# A minibinder against a polymerase nucleotidyl transferase domain

The binder covers a helical stretch of the target, where aromatic side chains lie among charged ones, and extends over the neighbouring loops and strands. This surface belongs to a polymerase nucleotidyl transferase domain-containing protein from Gammaproteobacteria. Every structure here is computed rather than measured, as is the effect of each substitution.

Target sequence: MEYPALLGAGMHNMTFSDLENVFVTPFSQNERRKALLSRLQAFTERLQEVPINMEVWIDGSFATIKESPGDIDLVVVCDEADVNNLPPEKRLILEELFSNQKYTKLRYECDAYFILDNFHDKSYWRGLFGFDRNEQPKGIARLKVVA

Starting binder, a helical design of 94 residues: SRFRDFLERALDLSEDELRDVVRDIRDIRTAEDLIEFVRDEAIERLDASDDPDAERKKRTIRLMYRPYLIPLYDEDEIAALLREHAELAEEVLA

The predicted pose of the binder on its target:
Amino acid sequence: MEYPALLGAGMHNMTFSDLENVFVTPFSQNERRKALLSRLQAFTERLQEVPINMEVWIDGSFATIKESPGDIDLVVVCDEADVNNLPPEKRLILEELFSNQKYTKLRYECDAYFILDNFHDKSYWRGLFGFDRNEQPKGIARLKVVA
Amino acid sequence: SRFRDFLERALDLSEDELRDVVRDIRDIRTAEDLIEFVRDEAIERLDASDDPDAERKKRTIRLMYRPYLIPLYDEDEIAALLREHAELAEEVLA
Repeated sequence: MEYPALLGAGMHNMTFSDLENVFVTPFSQNERRKALLSRLQAFTERLQEVPINMEVWIDGSFATIKESPGDIDLVVVCDEADVNNLPPEKRLILEELFSNQKYTKLRYECDAYFILDNFHDKSYWRGLFGFDRNEQPKGIARLKVVA
Repeated sequence: SRFRDFLERALDLSEDELRDVVRDIRDIRTAEDLIEFVRDEAIERLDASDDPDAERKKRTIRLMYRPYLIPLYDEDEIAALLREHAELAEEVLA
């Protein structure tokens, strides 16, 4: 069953407060959504241990009217030069989060993907996140994670 | 440039092919037409290839470059795409 999206077509810059106000507060039975947002916050706190700016794009059933989504689907986008300049111990944090997706899903309840900031990879993920199963455009939440 | 990297990932061009592609797109004025050109070129190259995965790759490319992707770019991204396209054309055709 295809659930209607909460965001209209396009990229929507959102804070954690915006995420709560749009994806949690409007639901009368929102305990699962509160838990998912708390897990996302822990995930972004782990990301912030890496001293570079990142974008997190959020989609999946969490961004729809589905009352009890199972997880949060997301892509983390980083500048290639920033990643290449990371000290090894900080690069290991990214490897922990993204090389074992089962670990990240168990700990943070995020289906998390990682890309470098280039048109090809961004176009791929915009094509996946920005359209529903009926190929109708829908919105993507964009959260900036500042080092 | 990021646009050069985009072309290289999408099309896998020789130097002569890069010059031809850049000549064909240098007068394109919108990001939408530019993205659609690259999509169509990639599909055409897969159609001409012996790649046993060609049909799967074409479906992926059509997904990546749907005509609606342009509404997902903000104004700054569109401006950057068009600027990098123009810079590449000047560099390659000089």

The binder's first helix lies against target Phe119, His120 and Asp121, and its fourth follows the target helix past Ser123, Tyr124 and Gly127. The segment from binder residue 66 to 81 reaches across target Phe131, Gly10 and Arg142, then returns to Phe119.

## 1. Y65R/E77R

Following Y65R/E77R, the complex is predicted to be less stable than with the starting design. Binder Tyr65 originally rests on target Ser123, while Glu77 forms salt bridges with target Lys122 and Arg126. The candidate has no reliable bound arrangement. Added positive charge near these basic residues is a likely cause, though the pair cannot tell us how much each substitution costs.

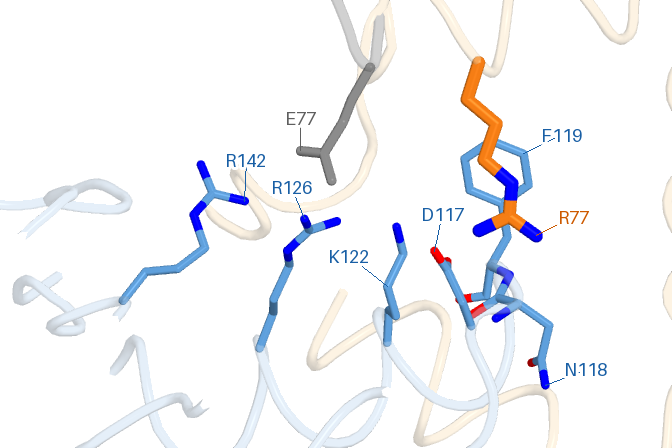
E77R overlaid on the earlier pose, with the old side chain gray, the new one orange and target residues, including Lys122 and Arg126, blue. The close-ups each come from a single predicted structure, whose polar contacts are dashed; the discussion ignores those that don't recur across predictions.

## 2. Y65P

Between the starting design and the Y65P candidate, the better predicted binder is the starting design. Proline removes the ring that meets target Ser123, and the binder can no longer be placed with confidence. Proline also lacks a backbone amide hydrogen, so it may disturb the end of the binder's fourth helix.

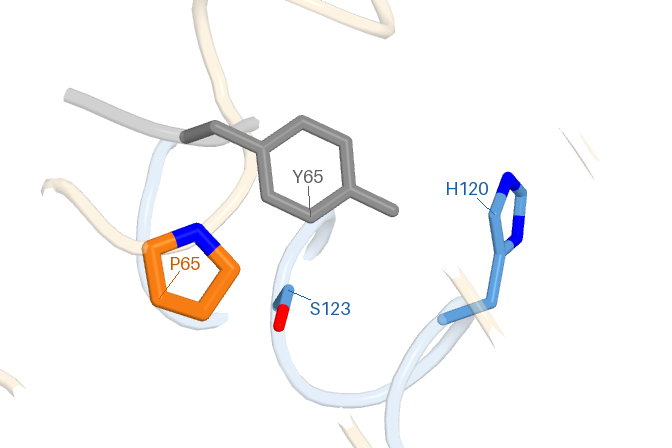
Y65P overlaid on the earlier pose, beside target His120 and Ser123.

## 3. M64L/Y73D

Consider M64L/Y73D, which is predicted to worsen binding. Binder Met64 lies against target His120 and Tyr124. Binder Tyr73, in a loop, contacts target Phe119 and Arg126 and hydrogen bonds to Ser123. The candidate's docking is too uncertain to assign new contacts, but both replacements have less reach, and either could loosen the fit.

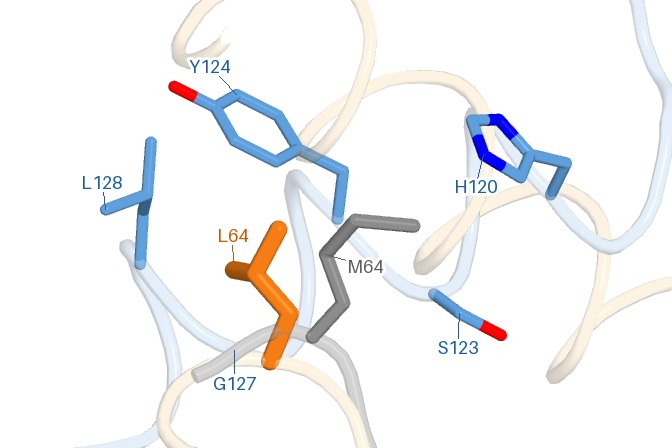
M64L overlaid on the earlier pose, near target His120, Ser123 and Tyr124.

## 4. E77R

Given E77R alone, the candidate is expected to fall short of the starting design in binding. Glu77, on the binder's sixth helix, offers one carboxylate to both Lys122 and Arg126 of the target. With arginine there, no dependable binding mode emerges, presumably because attraction turns into repulsion. This substitution is therefore damaging even without Y65R.

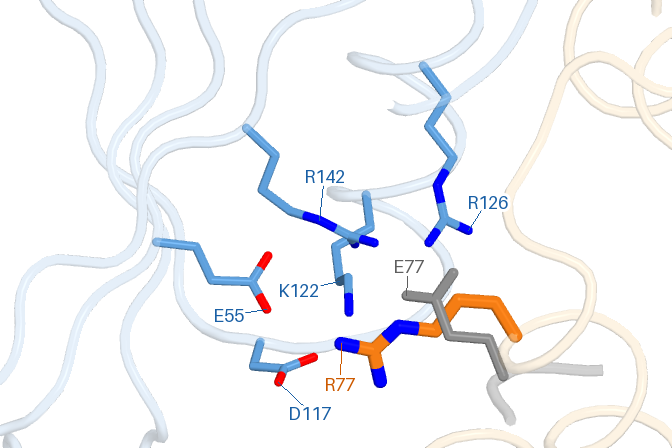
E77R with target Lys122, Arg126 and Arg142.

## 5. Y73D

Relative to the starting design, Y73D weakens the predicted association. The binder's placement again becomes uncertain, this time with its Met64 intact. An aspartate might seem a good partner for target Arg126, but it probably cannot replace a ring that spans target Phe119 and Arg126 while its hydroxyl reaches Ser123.

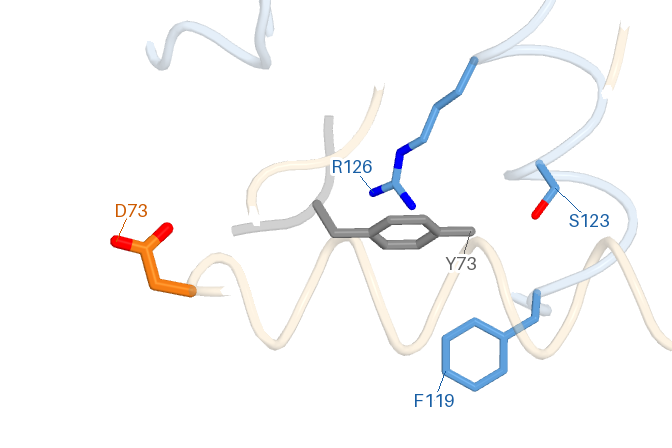
Y73D overlaid on the earlier pose, with target Phe119, Ser123 and Arg126.

## 6. Y68F/L72D

Y68F/L72D makes predicted binding weaker. Both positions are on the binder's fifth helix, Tyr68 against target Phe131 and Pro137, and Leu72 against target Gly10, Arg126 and Ile140. The new contacts cannot be read reliably. Putting a carboxylate in a leucine's place looks costlier than removing a hydroxyl, although neither change is tested alone.

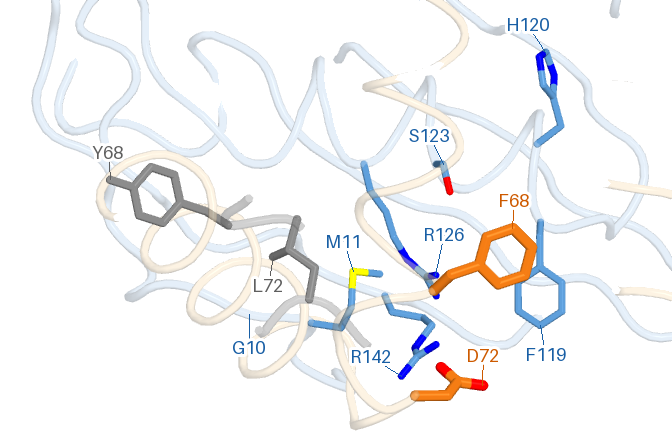
Y68F/L72D overlaid on the earlier pose, with target residues including Gly10, Met11 and Arg126.

## 7. R66V

Following R66V, the modelled complex is less stable. Arg66, in the loop after the binder's fourth helix, lies along target Phe131 and Glu135. With valine, the binder finds no convincing position. A short side chain branched close to the backbone may reach that surface poorly, or may not suit the turn.

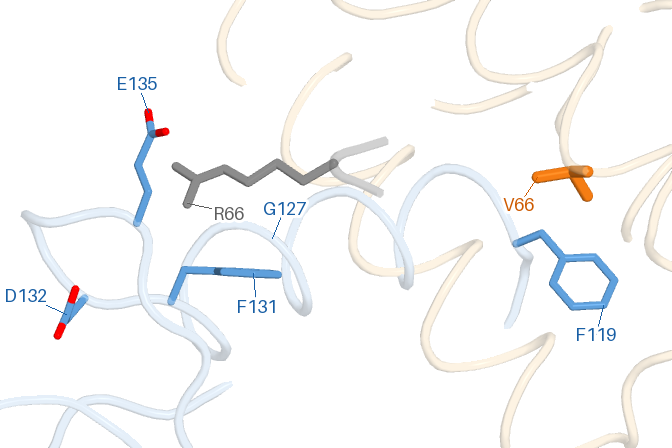
R66V overlaid on the earlier pose, near target Phe131 and Glu135.

## 8. R9N/R66W

Of the starting design and the R9N/R66W candidate, the former is predicted to bind better. Binder Arg9 leans on target His120 and pairs with Asp121, a salt bridge that asparagine cannot make. Tryptophan at binder position 66 may also be too bulky beside target Phe131 and Glu135. With two changes and no trustworthy pose, the cause stays open.

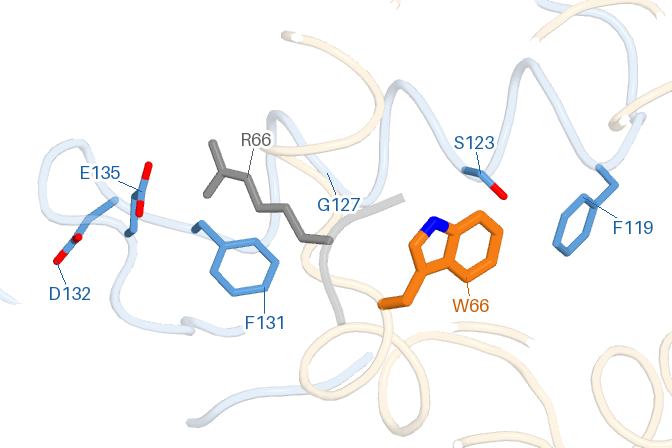
R66W with target Gly127, Phe131 and Glu135.

## 9. E77K

Consider next E77K, which is expected to impair binding. Lysine cannot keep the glutamate's salt bridges to target Lys122 and Arg126, and the bound geometry becomes doubtful. Two different cations now give the same result at binder position 77, which points to charge more than shape.

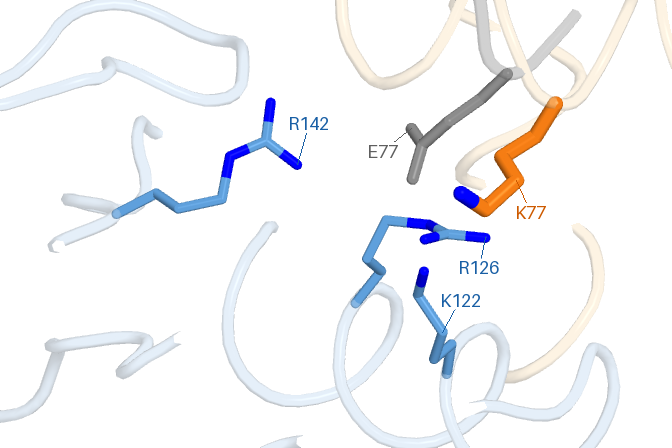
E77K with target Lys122, Arg126 and Arg142.

## 10. L72K/D74K

With L72K/D74K, the candidate is expected to bind less well than the starting design, which remains the best design so far. Binder Leu72 sits against target Gly10, Arg126 and Ile140, and binder Asp74 pairs with target Arg142. Neither lysine can be located with confidence. Each brings positive charge to a site near a target arginine, so either could be repelled.

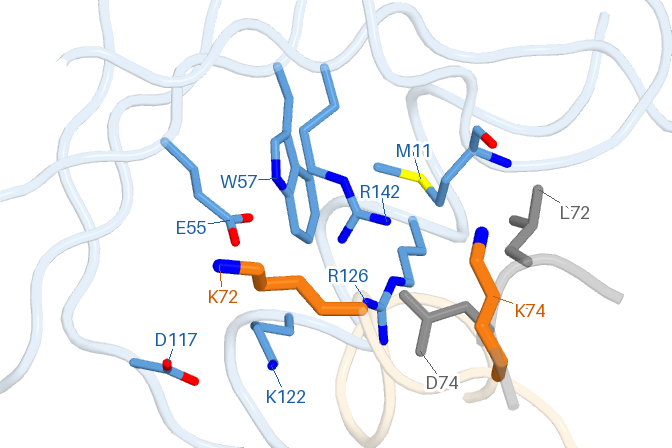
L72K/D74K overlaid on the earlier pose, near target Met11, Arg126 and Arg142.

## 11. L72W

Relative to the best design so far, L72W greatly strengthens the predicted association and is carried forward. Tryptophan keeps the leucine's contacts with target Gly10, Arg126 and Ile140, adds Ala9, Met11 and Pro137, and hydrogen bonds to the Gly10 backbone. The broad indole appears to fill a recess that leucine only partly occupies. Elsewhere, binder Arg9 gains a hydrogen bond to target His120, and binder Tyr73 loses contact with target Phe119.

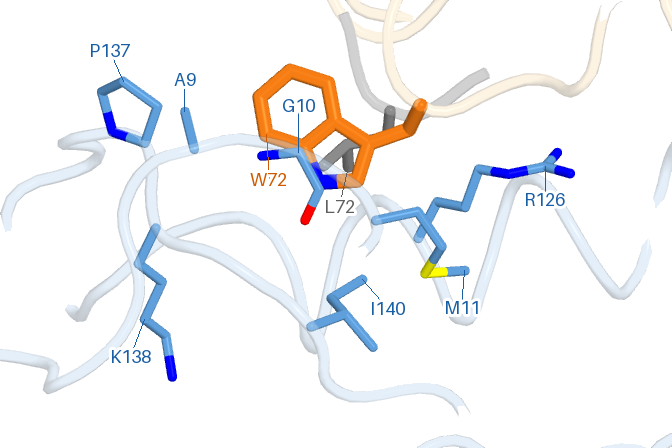
L72W among target Ala9, Gly10, Met11, Arg126, Pro137 and Ile140.

## 12. R66H

R66H makes computed binding stronger, and it joins L72W in the best design so far. Histidine keeps the contact with target Phe131 and gives up Glu135. Binder Leu63 now meets both of these, and binder Ile35 reaches target Phe119. A compact ring may let its neighbours settle closer while still covering Phe131.

There are losses too: binder Arg2 leaves target Phe119, binder Tyr68 leaves target Phe131, and the hydrogen bond from binder Trp72 to target Gly10 disappears. That bond therefore seems dispensable.

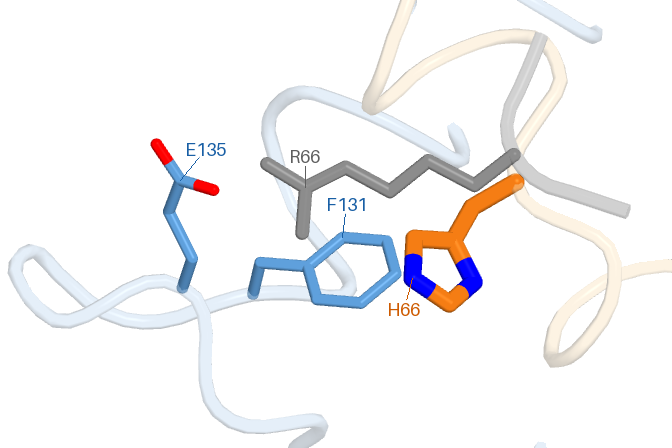
R66H beside target Phe131 and Glu135.

## 13. H66R/W72T

Following H66R/W72T, the complex is predicted to be far less stable. The restored arginine touches target Phe131 and makes a salt bridge with Glu135. Threonine contacts target Gly10 and hydrogen bonds to Arg126, but gives up the indole's contacts with Ala9, Gly130 and Ile140. Binder Ile35 and Glu77 also leave target Phe119, and binder Leu63 leaves target Phe131. The new polar interactions apparently cannot repay the lost packing, and both substitutions may contribute.

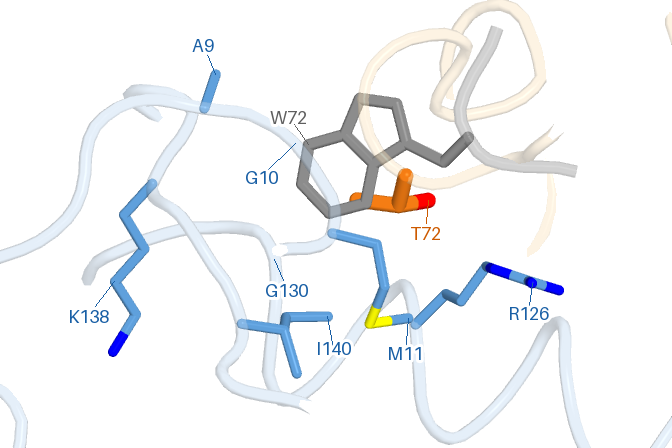
W72T with target Ala9, Gly10, Arg126, Gly130 and Ile140.

## 14. T60R

Between the best design so far and the T60R candidate, neither is clearly the better predicted binder. Both side chains rest on target Tyr124 from the binder's fourth helix, and arginine's extra length and charge find no new partner. The binder keeps Thr60.

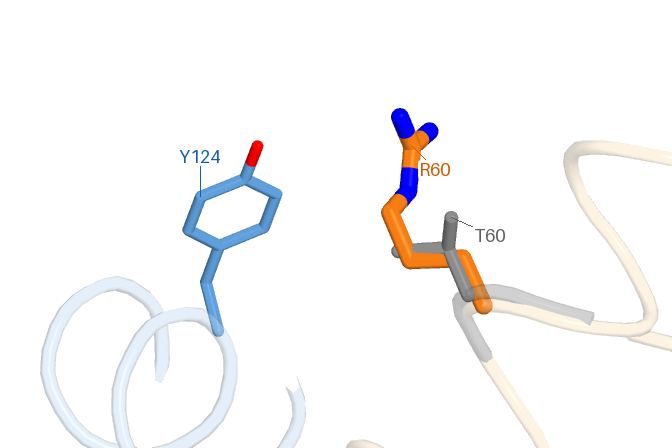
T60R beside target Tyr124.

## 15. D5R/Y68E

Consider D5R/Y68E, which is predicted to improve binding. On the binder's first helix, Asp5 has no consistent partner, and arginine only grazes target Glu80. Binder Glu68 rests on target Pro137 as the tyrosine does, while binder Tyr65 gains a hydrogen bond to target His120. These small changes do not clearly explain the gain or assign it to either substitution. Both are carried forward.

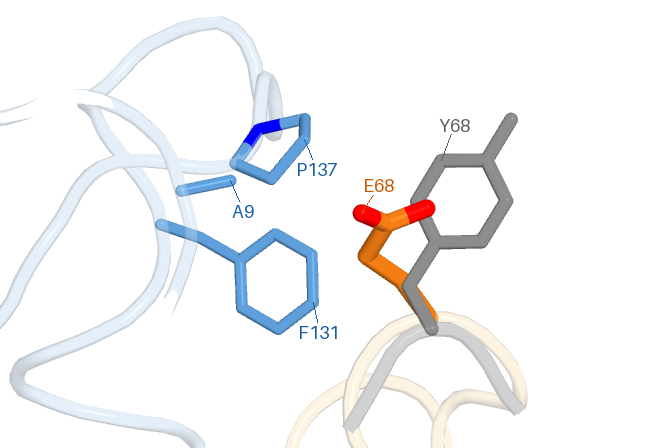
Y68E with target Ala9, Phe131 and Pro137.

## 16. W72G

Given W72G, the candidate is expected to fall far short of the best design so far in binding. The indole covers target Ala9, Gly10, Met11, Gly130 and Ile140, whereas glycine only brushes Met11 and Arg142. Binder Tyr65 loses its hydrogen bond to target His120, and a new contact between binder Arg59 and target Glu135 does not compensate. The emptied recess is the likeliest explanation, although glycine may also loosen the binder's helix.

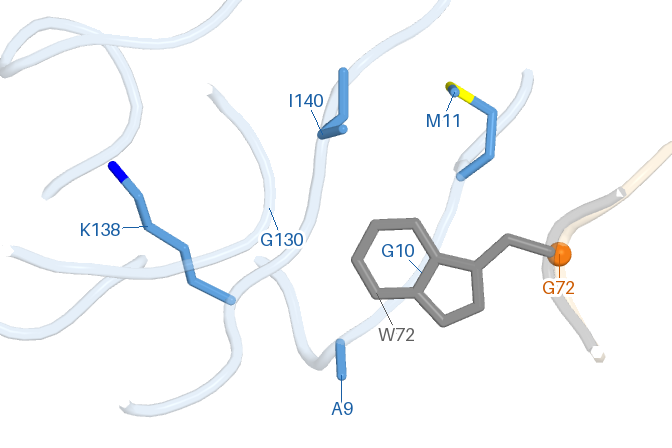
W72G with target Ala9, Gly10, Met11, Gly130 and Ile140.

## 17. R2H/Y65W

Relative to the best design so far, R2H/Y65W leaves the predicted association about the same and is not kept. Binder Arg2 hydrogen bonds to the backbone of target Asp117, while histidine finds no lasting contact. Binder Trp65 still meets target Ser123 but trades the hydrogen bond to His120 for packing against Phe119 and His120. Binder Met64 also reaches that histidine. The gains and losses may cancel, or may all be minor.

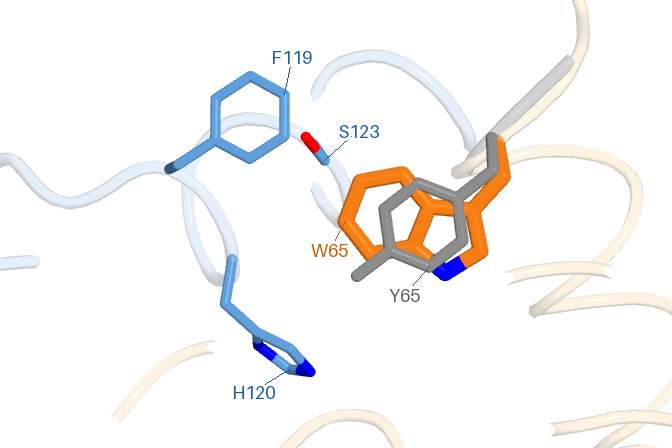
Y65W with target Phe119, His120 and Ser123.

## 18. A10K

A10K makes modelled binding weaker. Binder Ala10 just skims target His120, and lysine has no steady partner. Along the same helix, binder Phe6 loses target Phe119, and binder Arg9 loses target His120 and its salt bridge to Asp121. Instead, binder Arg2 meets target Glu80 and Asn118, and binder Phe3 meets target His120. The longer, charged side chain seems to shift the first helix into a poorer position.

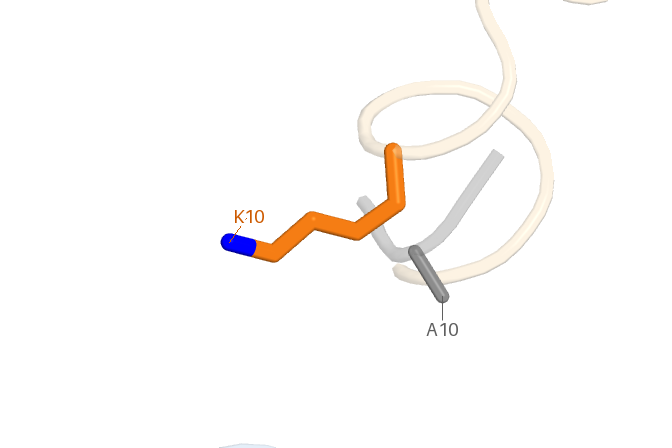
A10K with the old binder overlaid on the new pose and no target residue close enough to draw.

## What this target wants from a binder

The best design overall is candidate 15, which carries D5R/R66H/Y68E/L72W. It has a confidently modelled interface and is predicted to bind far better than the start.

Final sequence: SRFRRFLERALDLSEDELRDVVRDIRDIRTAEDLIEFVRDEAIERLDASDDPDAERKKRTIRLMYHPELIPWYDEDEIAALLREHAELAEEVLA

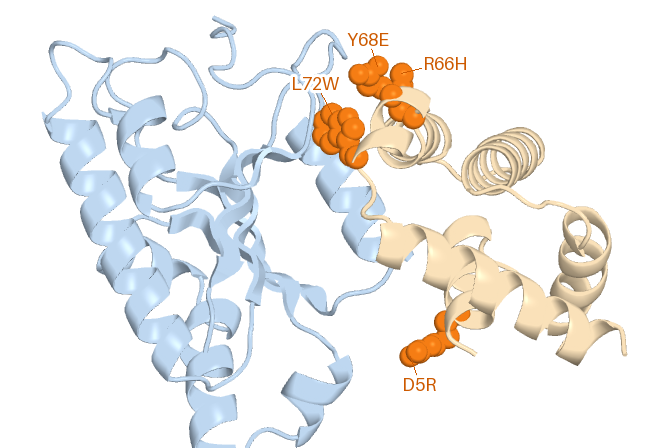
The final complex, with the target pale blue, the binder pale orange and the side chains of D5R/R66H/Y68E/L72W as orange spheres.

Above all, the predictions favor a large aromatic side chain at binder position 72, where tryptophan covers target Ala9, Gly10, Met11, Gly130 and Ile140. Leucine and glycine both do much worse. They also favor an acidic face toward the target's basic patch, with binder Glu77 against target Lys122 and Arg126 and, on less direct evidence, binder Asp74 against target Arg142. Charge alone seems insufficient, since binder position 73 prefers tyrosine to aspartate even beside target Arg126.

At binder position 66, histidine is the favored partner for target Phe131 among those tried. Binder Phe6 and Arg9 appear to hold the first helix against target Phe119, His120 and Asp121, with a small residue at binder position 10 leaving them room. Binder Arg5 and Glu68 are supported only as a pair. There is some latitude at binder position 60, which accepts arginine, and at 65, which accepts tryptophan alongside R2H.

In the binder, the predictions argue against positive charge at 77, proline at 65, valine at 66, lysine at 10, and giving up the aromatic rings at 72 and 73.